Substitutions in a minibinder designed against a bacterial dihydrofolate reductase

The starting design was a helical minibinder of 66 residues, set against a patch of helices and loops on dihydrofolate reductase from an unclassified Candidatus Gracilibacteria bacterium. All structures and binding effects described here were computed, not measured, and may be mistaken.

Target sequence: MKITAILAMTEKRVIGRDNELAWHIPEDLMRFKNLTLGQVVIMGRNTFFSIPEKFRPLRGRRNIVLTREKIENVECFADISEMLRALKNEQRKIFVIGGASLYNQFFEKNLIDSVELTLLKKDFSGNIFVNEFRQNFEEISRQEFSDGYFISLIRKNG

Starting binder sequence: MYSAEEVIREIERRVEESGSYSAQTKYRILKEVAAEQGYTDEEAAEMVREGSKSANLRAFVEAYFF

Here is the predicted structure of the unmutated complex.
Amino acid sequence: MKITAILAMTEKRVIGRDNELAWHIPEDLMRFKNLTLGQVVIMGRNTFFSIPEKFRPLRGRRNIVLTREKIENVECFADISEMLRALKNEQRKIFVIGGASLYNQFFEKNLIDSVELTLLKKDFSGNIFVNEFRQNFEEISRQEFSDGYFISLIRKNG
Amino acid sequence: MYSAEEVIREIERRVEESGSYSAQTKYRILKEVAAEQGYTDEEAAEMVREGSKSANLRAFVEAYFF
């Protein structure tokens, strides 16, 4: 089983402000859809509820929410270990899509095998951060677009 | 009753004025403008997809409606 974090951040690792996205990047939204459609997406409670009600759970994807709360019409797990056991036979790609607490927990536990990173050129202000993680990953490609870079990272051998 | 072009421009205007980047705000505005003019949100989404010059709005409708 391989788990990929998909996230967008500034150079200072800002990923949001006050439970909202701090930016609007059309190319990133389309990339997110294209990479995750048909796959598994794992998210925290706040990220799930940031999706407009009409569109949650995200269509065409297996949605999983890490929360102790029972949420109608979506798979919930109270902790990461329980969730991973439920995914042991999963054949689809598995993406962690946020928020900051979930990214940080997965990085701390060394559960992330690869990162699809959008690195933004603009220094958007915000108060929601992901912890430093890049020291554990090797960049294998990047593609520049108007607002930044799409960077693929893999876990370093080791 | 607004034409498709007028619906698109009104959605674009309100989203810009909102200063918000959230999908929730974009959906709320699209739905409100559509309802004011007698369209469904799906019809307004198709108008935006086909005719909006806003990459922001086109990406939003493509990601969520289509």
């Amino acid at each position: 089983m391989k788990i990929t974090a998909i996230l967008a951040m500034t150079e200072k690792r800002v990923i949001g402000r006050d439970n909202e996205l701090a930016w609007h990047i059309p190319e990133d939204l389309m990339r997110f859809k294209n990479l995750t459609l048909g796959q598994v997406v794992i998210m925290g409670r706040n990220t799930f509820f940031s999706i407009p009600e009409k569109f949650r759970p995200l269509r065409g994807r297996r949605n999983i929410v890490l929360t102790r709360e029972k949420i109608e019409n979506v798979e919930c797990f109270a902790d990461i270990s329980e969730m991973l056991r439920a995914l042991k036979n999963e054949q689809r790609k598995i993406f962690v899509i946020g928020g900051a607490s979930l990214y940080n927990q997965f990085f701390e536990k060394n559960l992330i095998d690869s990162v699809e990173l959008t690195l933004l050129k603009k220094d958007f202000s915000g108060n929601i951060f992901v912890n430093e993680f890049r020291q554990n990953f090797e960049e294998i490609s990047r593609q520049e677009f108007s607002d930044g870079y799409f960077i693929s990272l893999i876990r370093k051998n080791g | 009753m607004y034409s498709a072009e007028e619906v698109i421009r009104e959605i674009e205007r309100r989203v810009e004025e909102s200063g918000s980047y959230s999908a929730q705000t974009k959906y709320r505005i699209l739905k409100e403008v559509a309802a004011e003019q007698g369209y469904t949100d799906e019809e307004a989404a198709e108008m935006v997809r086909e005719g909006s010059k806003s990459a922001n709005l086109r990406a939003f409708v493509e990601a969520y409606f289509f």

Binder helix 2 lay against target F49 to F55, and D41 and E42 of binder helix 3 formed salt bridges with target K54. Helix 4 ran along target H24 to K33 and brought binder Y64 and F65 to target F55. In the binder's loops, Y21 rested on target A22, W23 and H24, and the backbone of the terminal F66 hydrogen-bonded to target R59. Each design below was made by substitution in the best binder so far, the incumbent, and was compared with it.

D41R, in helix 3, was predicted to be severely damaging. The aspartate had paired with target K54, and with arginine the binder could no longer be placed reliably. Exchanging an attraction for repulsion between positive charges is the likely cause.

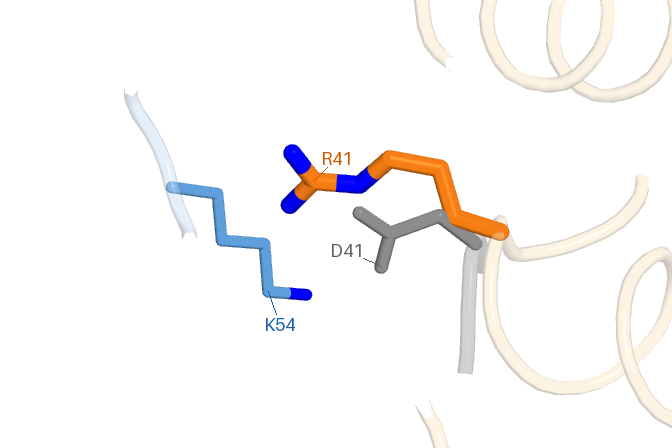
D41R beside target K54, with the old side chain in gray, the new one in orange and target residues in blue, as in all close-ups. Throughout, dashed lines are the polar contacts of just the one model drawn; the discussion ignores those that don't recur across predictions.

Y64F, in helix 4, ranked better and became the incumbent. The tyrosine had lain against target P52 and F55, whereas the phenylalanine met target W23 and F55. Removing the hydroxyl plausibly suited these nonpolar surroundings. Elsewhere, binder N56 gained a hydrogen bond to the backbone of target H24, binder K26 lost its bond to that histidine, and binder Y21 drew away from target A22 and W23.

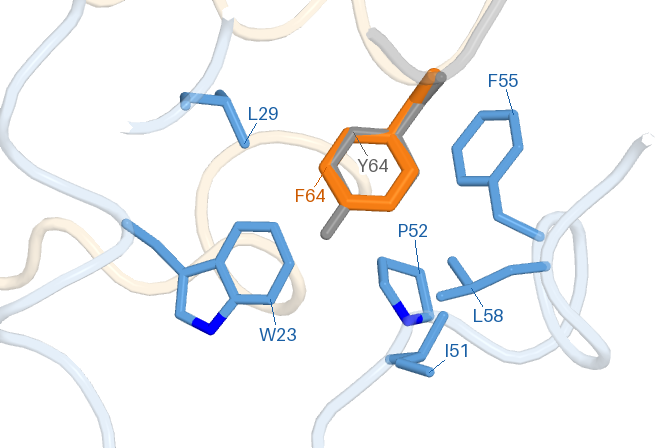
Y64F among target W23, L29, I51, P52, F55 and L58.

The loop substitution Y21E ranked far worse. Both side chains rested against target H24, so the contacts did not explain the drop. Glutamate may have been a poor replacement for a broad ring, or may have been repelled by nearby target E20.

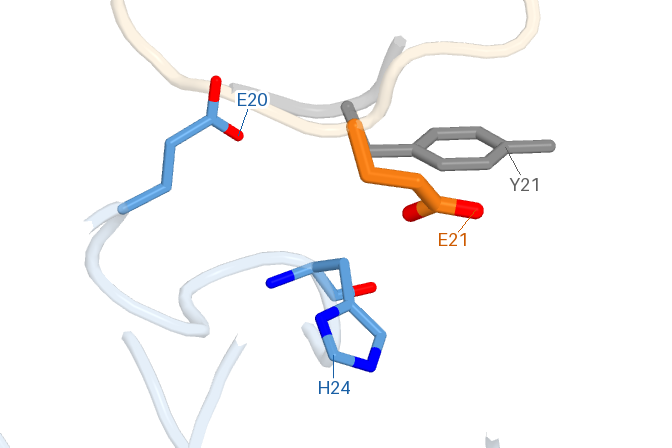
Y21E with target E20 and H24.

At the C-terminus, F66N was predicted to be strongly damaging. The backbone hydrogen bond to target R59 disappeared, and the asparagine only grazed target K33. Because that bond came from the main chain, the phenylalanine ring may have acted indirectly, by positioning the end of the binder.

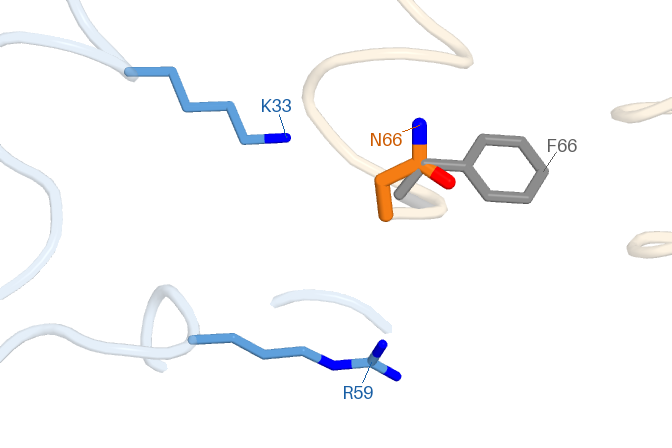
F66N with target K33 and R59.

F66L also ranked worse, though by less. Leucine likewise gave up the bond to target R59 and only brushed target K33. Nonpolar character seemed to make up part of the deficit, but not to replace an aromatic ring.

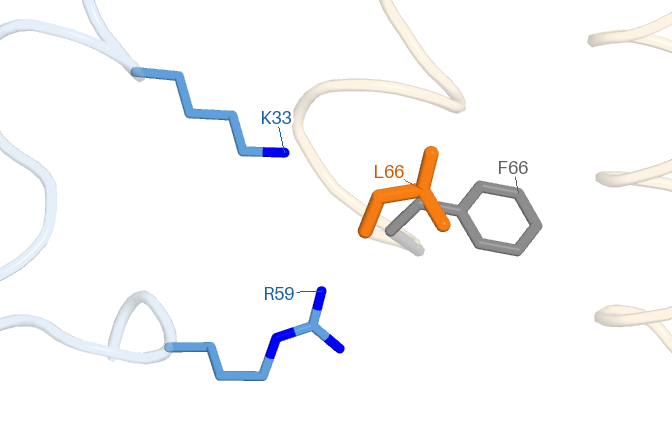
F66L with target K33 and R59.

S22H, in the loop before helix 2, was predicted to be damaging. The serine had sat against target E20, and histidine kept this contact while adding a hydrogen bond to the same residue. The loss was not evident from the contacts, although a bond to an exposed carboxylate competes with water and may be worth little.

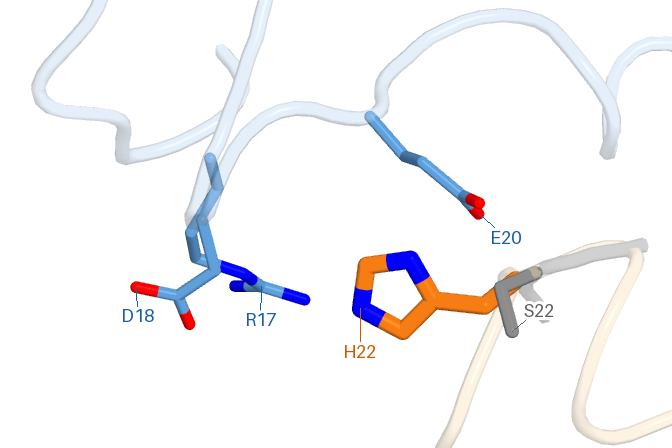
S22H near target R17, D18 and E20.

The combination A23L/F60I/A63W ranked far worse. In helix 2, leucine lost the contact that alanine had made with target P52. In helix 4, binder position 60 stayed peripheral, while the tryptophan reached beyond target L29 to F32 and K33. Binder F64 gained target P52, but binder A55 left target P26. The larger side chains may have shifted the binder, though no single substitution could be blamed.

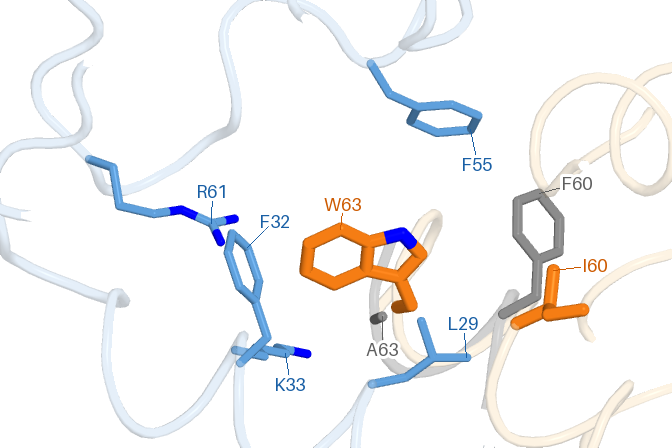
A63W and F60I with target L29, F32, K33, F55 and R61.

A63I on its own ranked worse. Alanine had touched only target L29, whereas isoleucine also reached target M30 and K33. The wider contact brought no predicted benefit, perhaps because isoleucine was slightly too large for the gap between the helices.

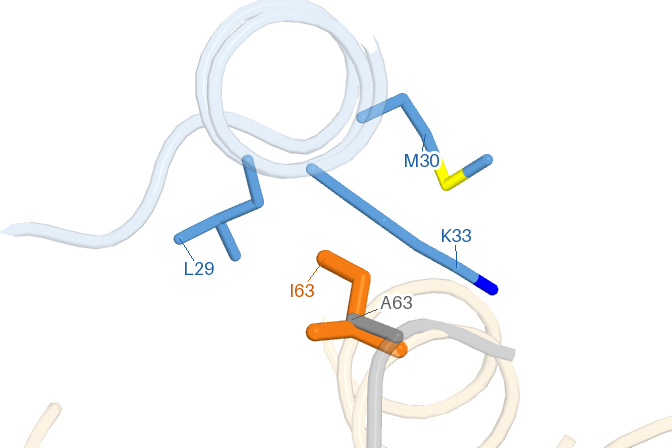
A63I against target L29, M30 and K33.

Y21F/E42Y/A59F was predicted to be highly damaging. Binder F21 moved from target H24 to A22 and W23, binder Y42 lay against target K54 without the former salt bridge, and binder F59 spread from target P26 onto E27 and M30. At target H24, binder K26 regained its hydrogen bond while binder N56 lost its bond to the backbone. The missing charge pair and the added bulk in helix 4 could both have contributed.

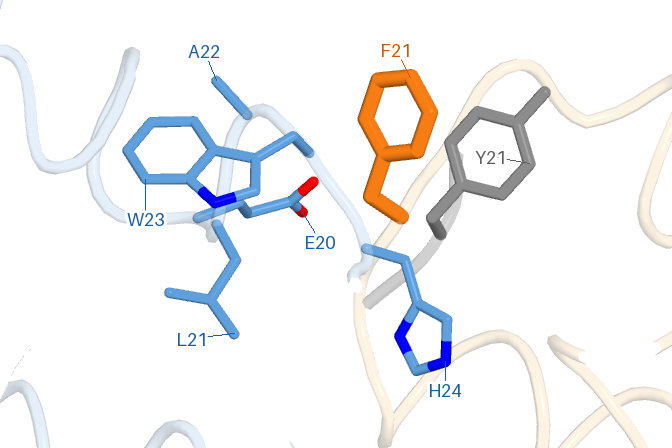
Y21F beside target E20, L21, A22, W23 and H24.

Q24I, in helix 2, was predicted to be tolerated, ranking about level with the incumbent, and was not retained. Isoleucine kept the glutamine's contacts with target S50 and P52 but could not hydrogen-bond to the backbone of target F49. Binder Y21 newly touched target F124, and binder F64 touched target P52. The hydrogen bond was apparently dispensable, or was offset by nonpolar contact.

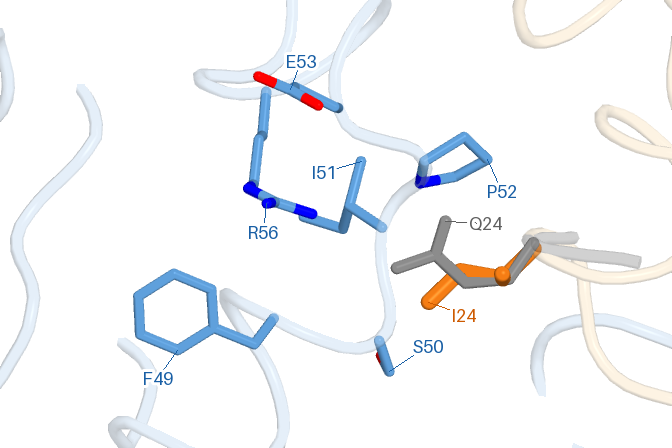
Q24I with target F49, S50, I51, P52, E53 and R56.

With Y27F/F65M/F66Y, the design ranked far worse, and no dependable binding arrangement was found. Binder Y27 had covered target P52, K54 and F55, binder F65 had leaned on target F55, and binder F66 had bonded to target R59. Each substitution was fairly conservative, but together they altered much of the aromatic surface on this side of the interface. Their separate effects were unresolved.

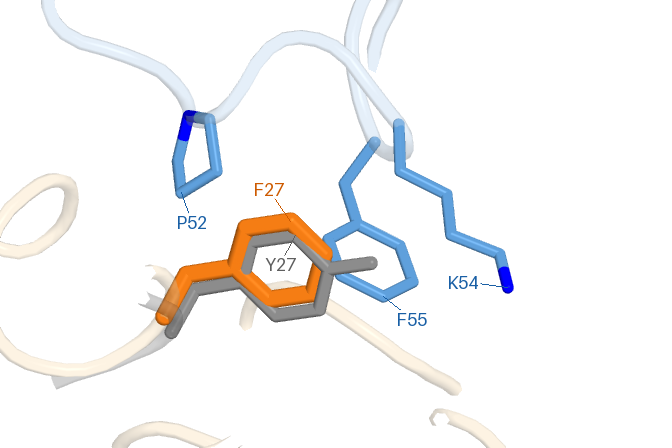
Y27F with target P52, K54 and F55.

S22H/D41P/F65W was predicted to be severely damaging, and also left the binder's placement uncertain. The original residues had contacted target E20, K54 and F55, respectively. S22H had already been unfavorable alone. Proline removed a salt bridge and might have disturbed helix 3, while tryptophan might have crowded target F55.

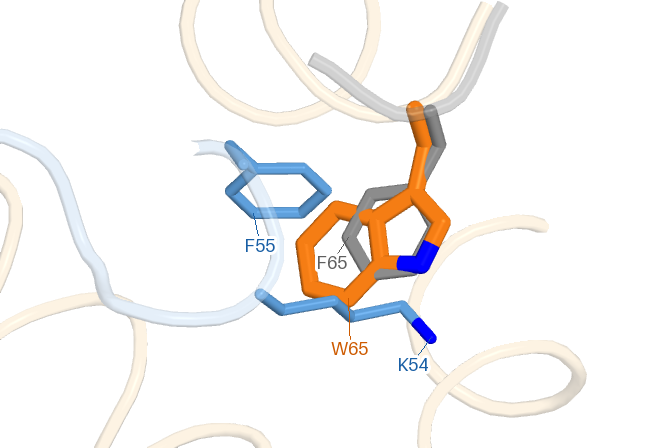
F65W with target K54 and F55.

Taken singly, E42Y in helix 3 ranked worse. Tyrosine still lay against target K54 but could not form the glutamate's salt bridge, which suggested that this lysine was better met by a negative charge than by a ring. The penalty was smaller than for Y21F/E42Y/A59F, so the other substitutions in that design had probably added to it.

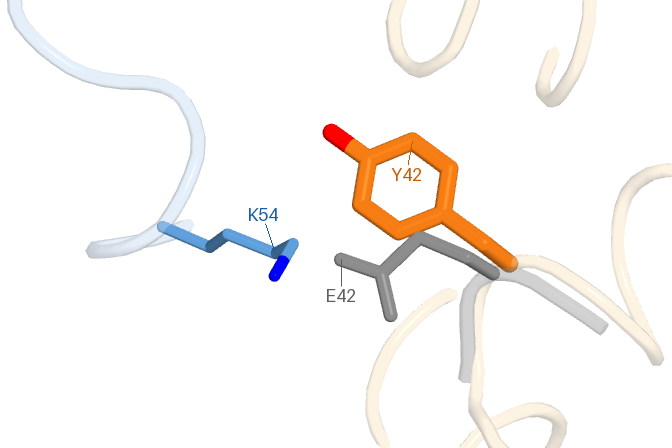
E42Y beside target K54.

S20L/Q24I/A55L left the ranking essentially unchanged and was not carried forward. Binder position 20 remained at the fringe of target E20. Binder I24 again kept target S50 and P52 without the bond to target F49, and binder L55 touched target P26 as alanine had. The added nonpolar bulk found no new partners, consistent with the neutral result.

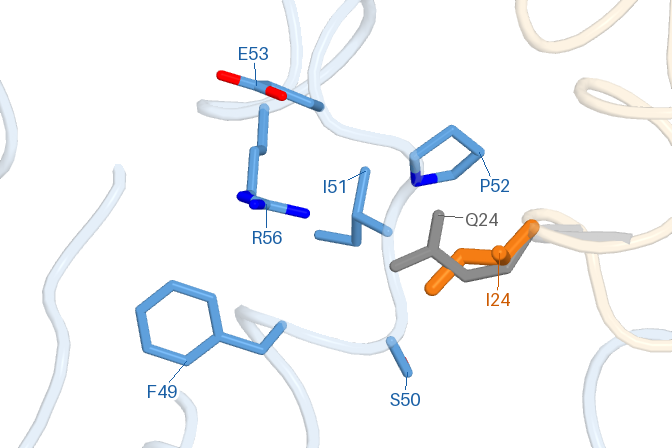
Q24I alongside target F49, S50, I51, P52, E53 and R56.

T25N/A63V/F66W was predicted to be advantageous and became the incumbent, with Y64F retained. Position 25, in helix 2, made no stable contact with the target before or after. Valine extended binder position 63 from target L29 to M30 and K33, and the backbone of binder W66 hydrogen-bonded to target K33 as well as R59. Valine reached the same residues as the unfavorable isoleucine and, being smaller, may have fitted more easily, but this design could not apportion the credit.

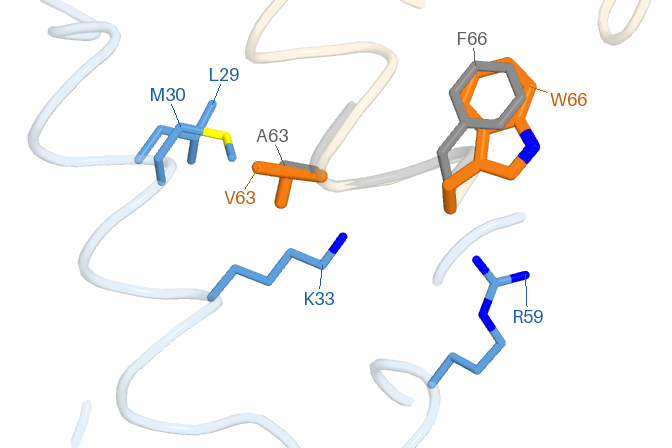
A63V and F66W with target L29, M30, K33 and R59.

A55L/F60Y/E62A, all in helix 4, ranked far worse than the new incumbent. Binder L55 stayed on target P26, and binder Y60 only skimmed target L29, P52 and F55. Binder A62 kept the backbone hydrogen bond to target K33 but lost the glutamate's contact with target M30, and the backbone of binder F64 gained a bond to target R59. Since A55L had been tolerated in an earlier combination, the likelier causes were the loss of an acidic side chain near target K33 or the hydroxyl added at binder position 60.

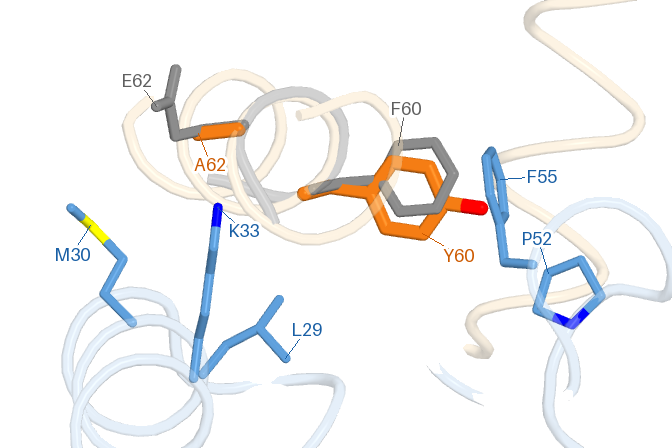
E62A and F60Y with target L29, M30, K33, P52 and F55.

N56F, also in helix 4, was predicted to be damaging. The asparagine had hydrogen-bonded to the backbone of target H24, whereas phenylalanine simply lay against target H24 and P26. The ring probably covered a backbone polar group without giving it a partner.

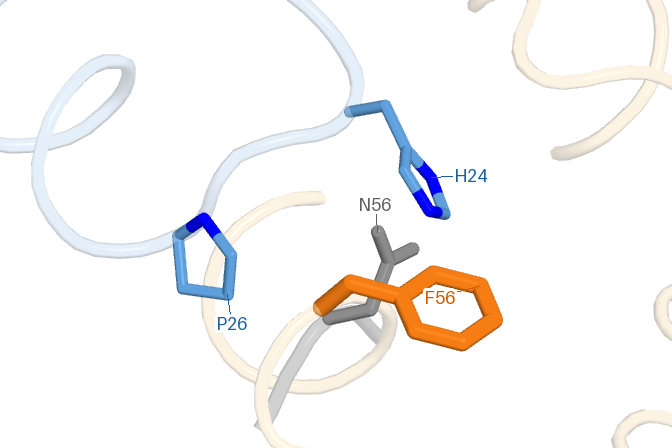
N56F with target H24 and P26.

The reversion W66F ranked about the same, and the incumbent kept its tryptophan. Phenylalanine only lightly touched target K33 and R59, without the backbone hydrogen bonds to them. Those bonds therefore seemed to matter less than having an aromatic side chain here. The earlier gain probably came mostly from T25N, A63V or both, which were never separated.

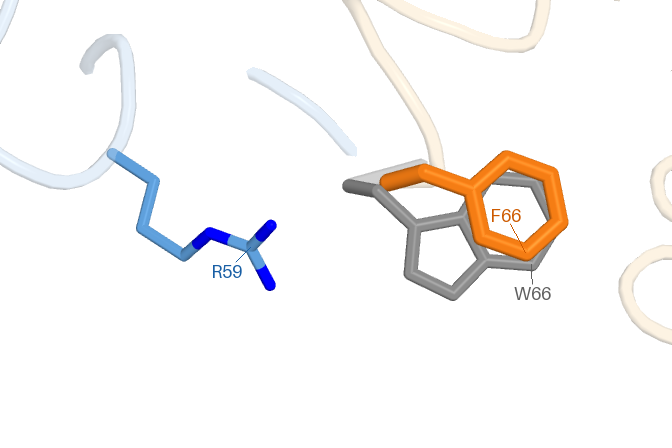
W66F beside target R59.

F64L, in helix 4, was predicted to be severely damaging. Phenylalanine had rested against target F55, and with leucine no reliable complex was obtained. Leucine is nonpolar too, so the size and flat shape of the ring appeared to be what this position required.

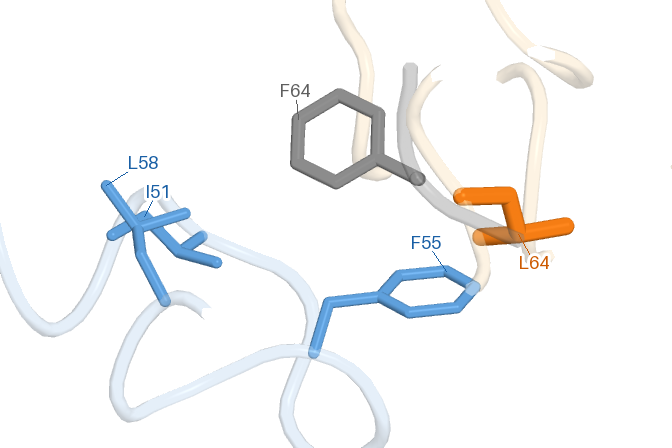
F64L laid onto the earlier design's pose, with target I51, F55 and L58.

The best design overall carried T25N/A63V/Y64F/F66W. It ranked far better than the starting design, and its interface was predicted with confidence.

Final binder sequence: MYSAEEVIREIERRVEESGSYSAQNKYRILKEVAAEQGYTDEEAAEMVREGSKSANLRAFVEVFFW

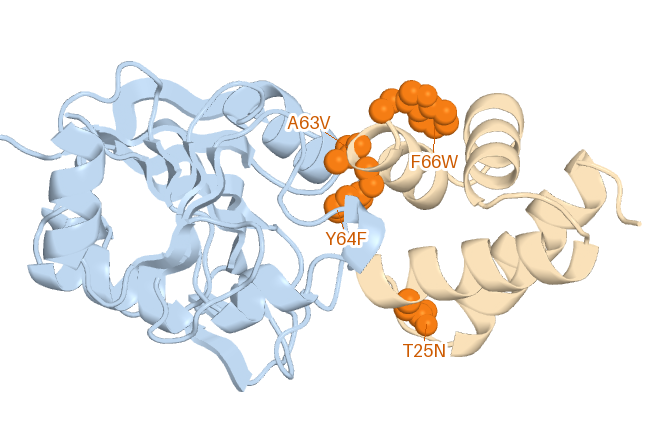
The whole final complex, with the target in pale blue, the binder in pale orange and side chains that differ from the start as orange spheres.

The predictions favored a binder that surrounds target F55 with aromatic rings and meets target K54 with negative charge. Binder position 64 did best with phenylalanine, ahead of tyrosine and far ahead of leucine. Binder Y27 and F65 completed this aromatic group, although they were changed only in combinations. Binder D41 and E42 were best left acidic. Along helix 4, the predictions favored asparagine at 56 for the backbone of target H24, and a small nonpolar residue at 63 against target L29, M30 and K33, valine in the best design. Phenylalanine or tryptophan suited binder position 66, and tyrosine was far preferable to glutamate at 21. Evidence for keeping binder A23 and A59 small, and for retaining binder F60 and E62, came only from combined substitutions. Binder position 24 accepted isoleucine, and 20 and 55 accepted leucine in combination, without gain.

The changes to avoid, on these predictions, were a positive charge facing target K54, the loss of a ring at binder position 21, 64 or 66, and extra bulk such as histidine at 22, phenylalanine at 56 or isoleucine at 63, each of which added contact with the target yet ranked worse.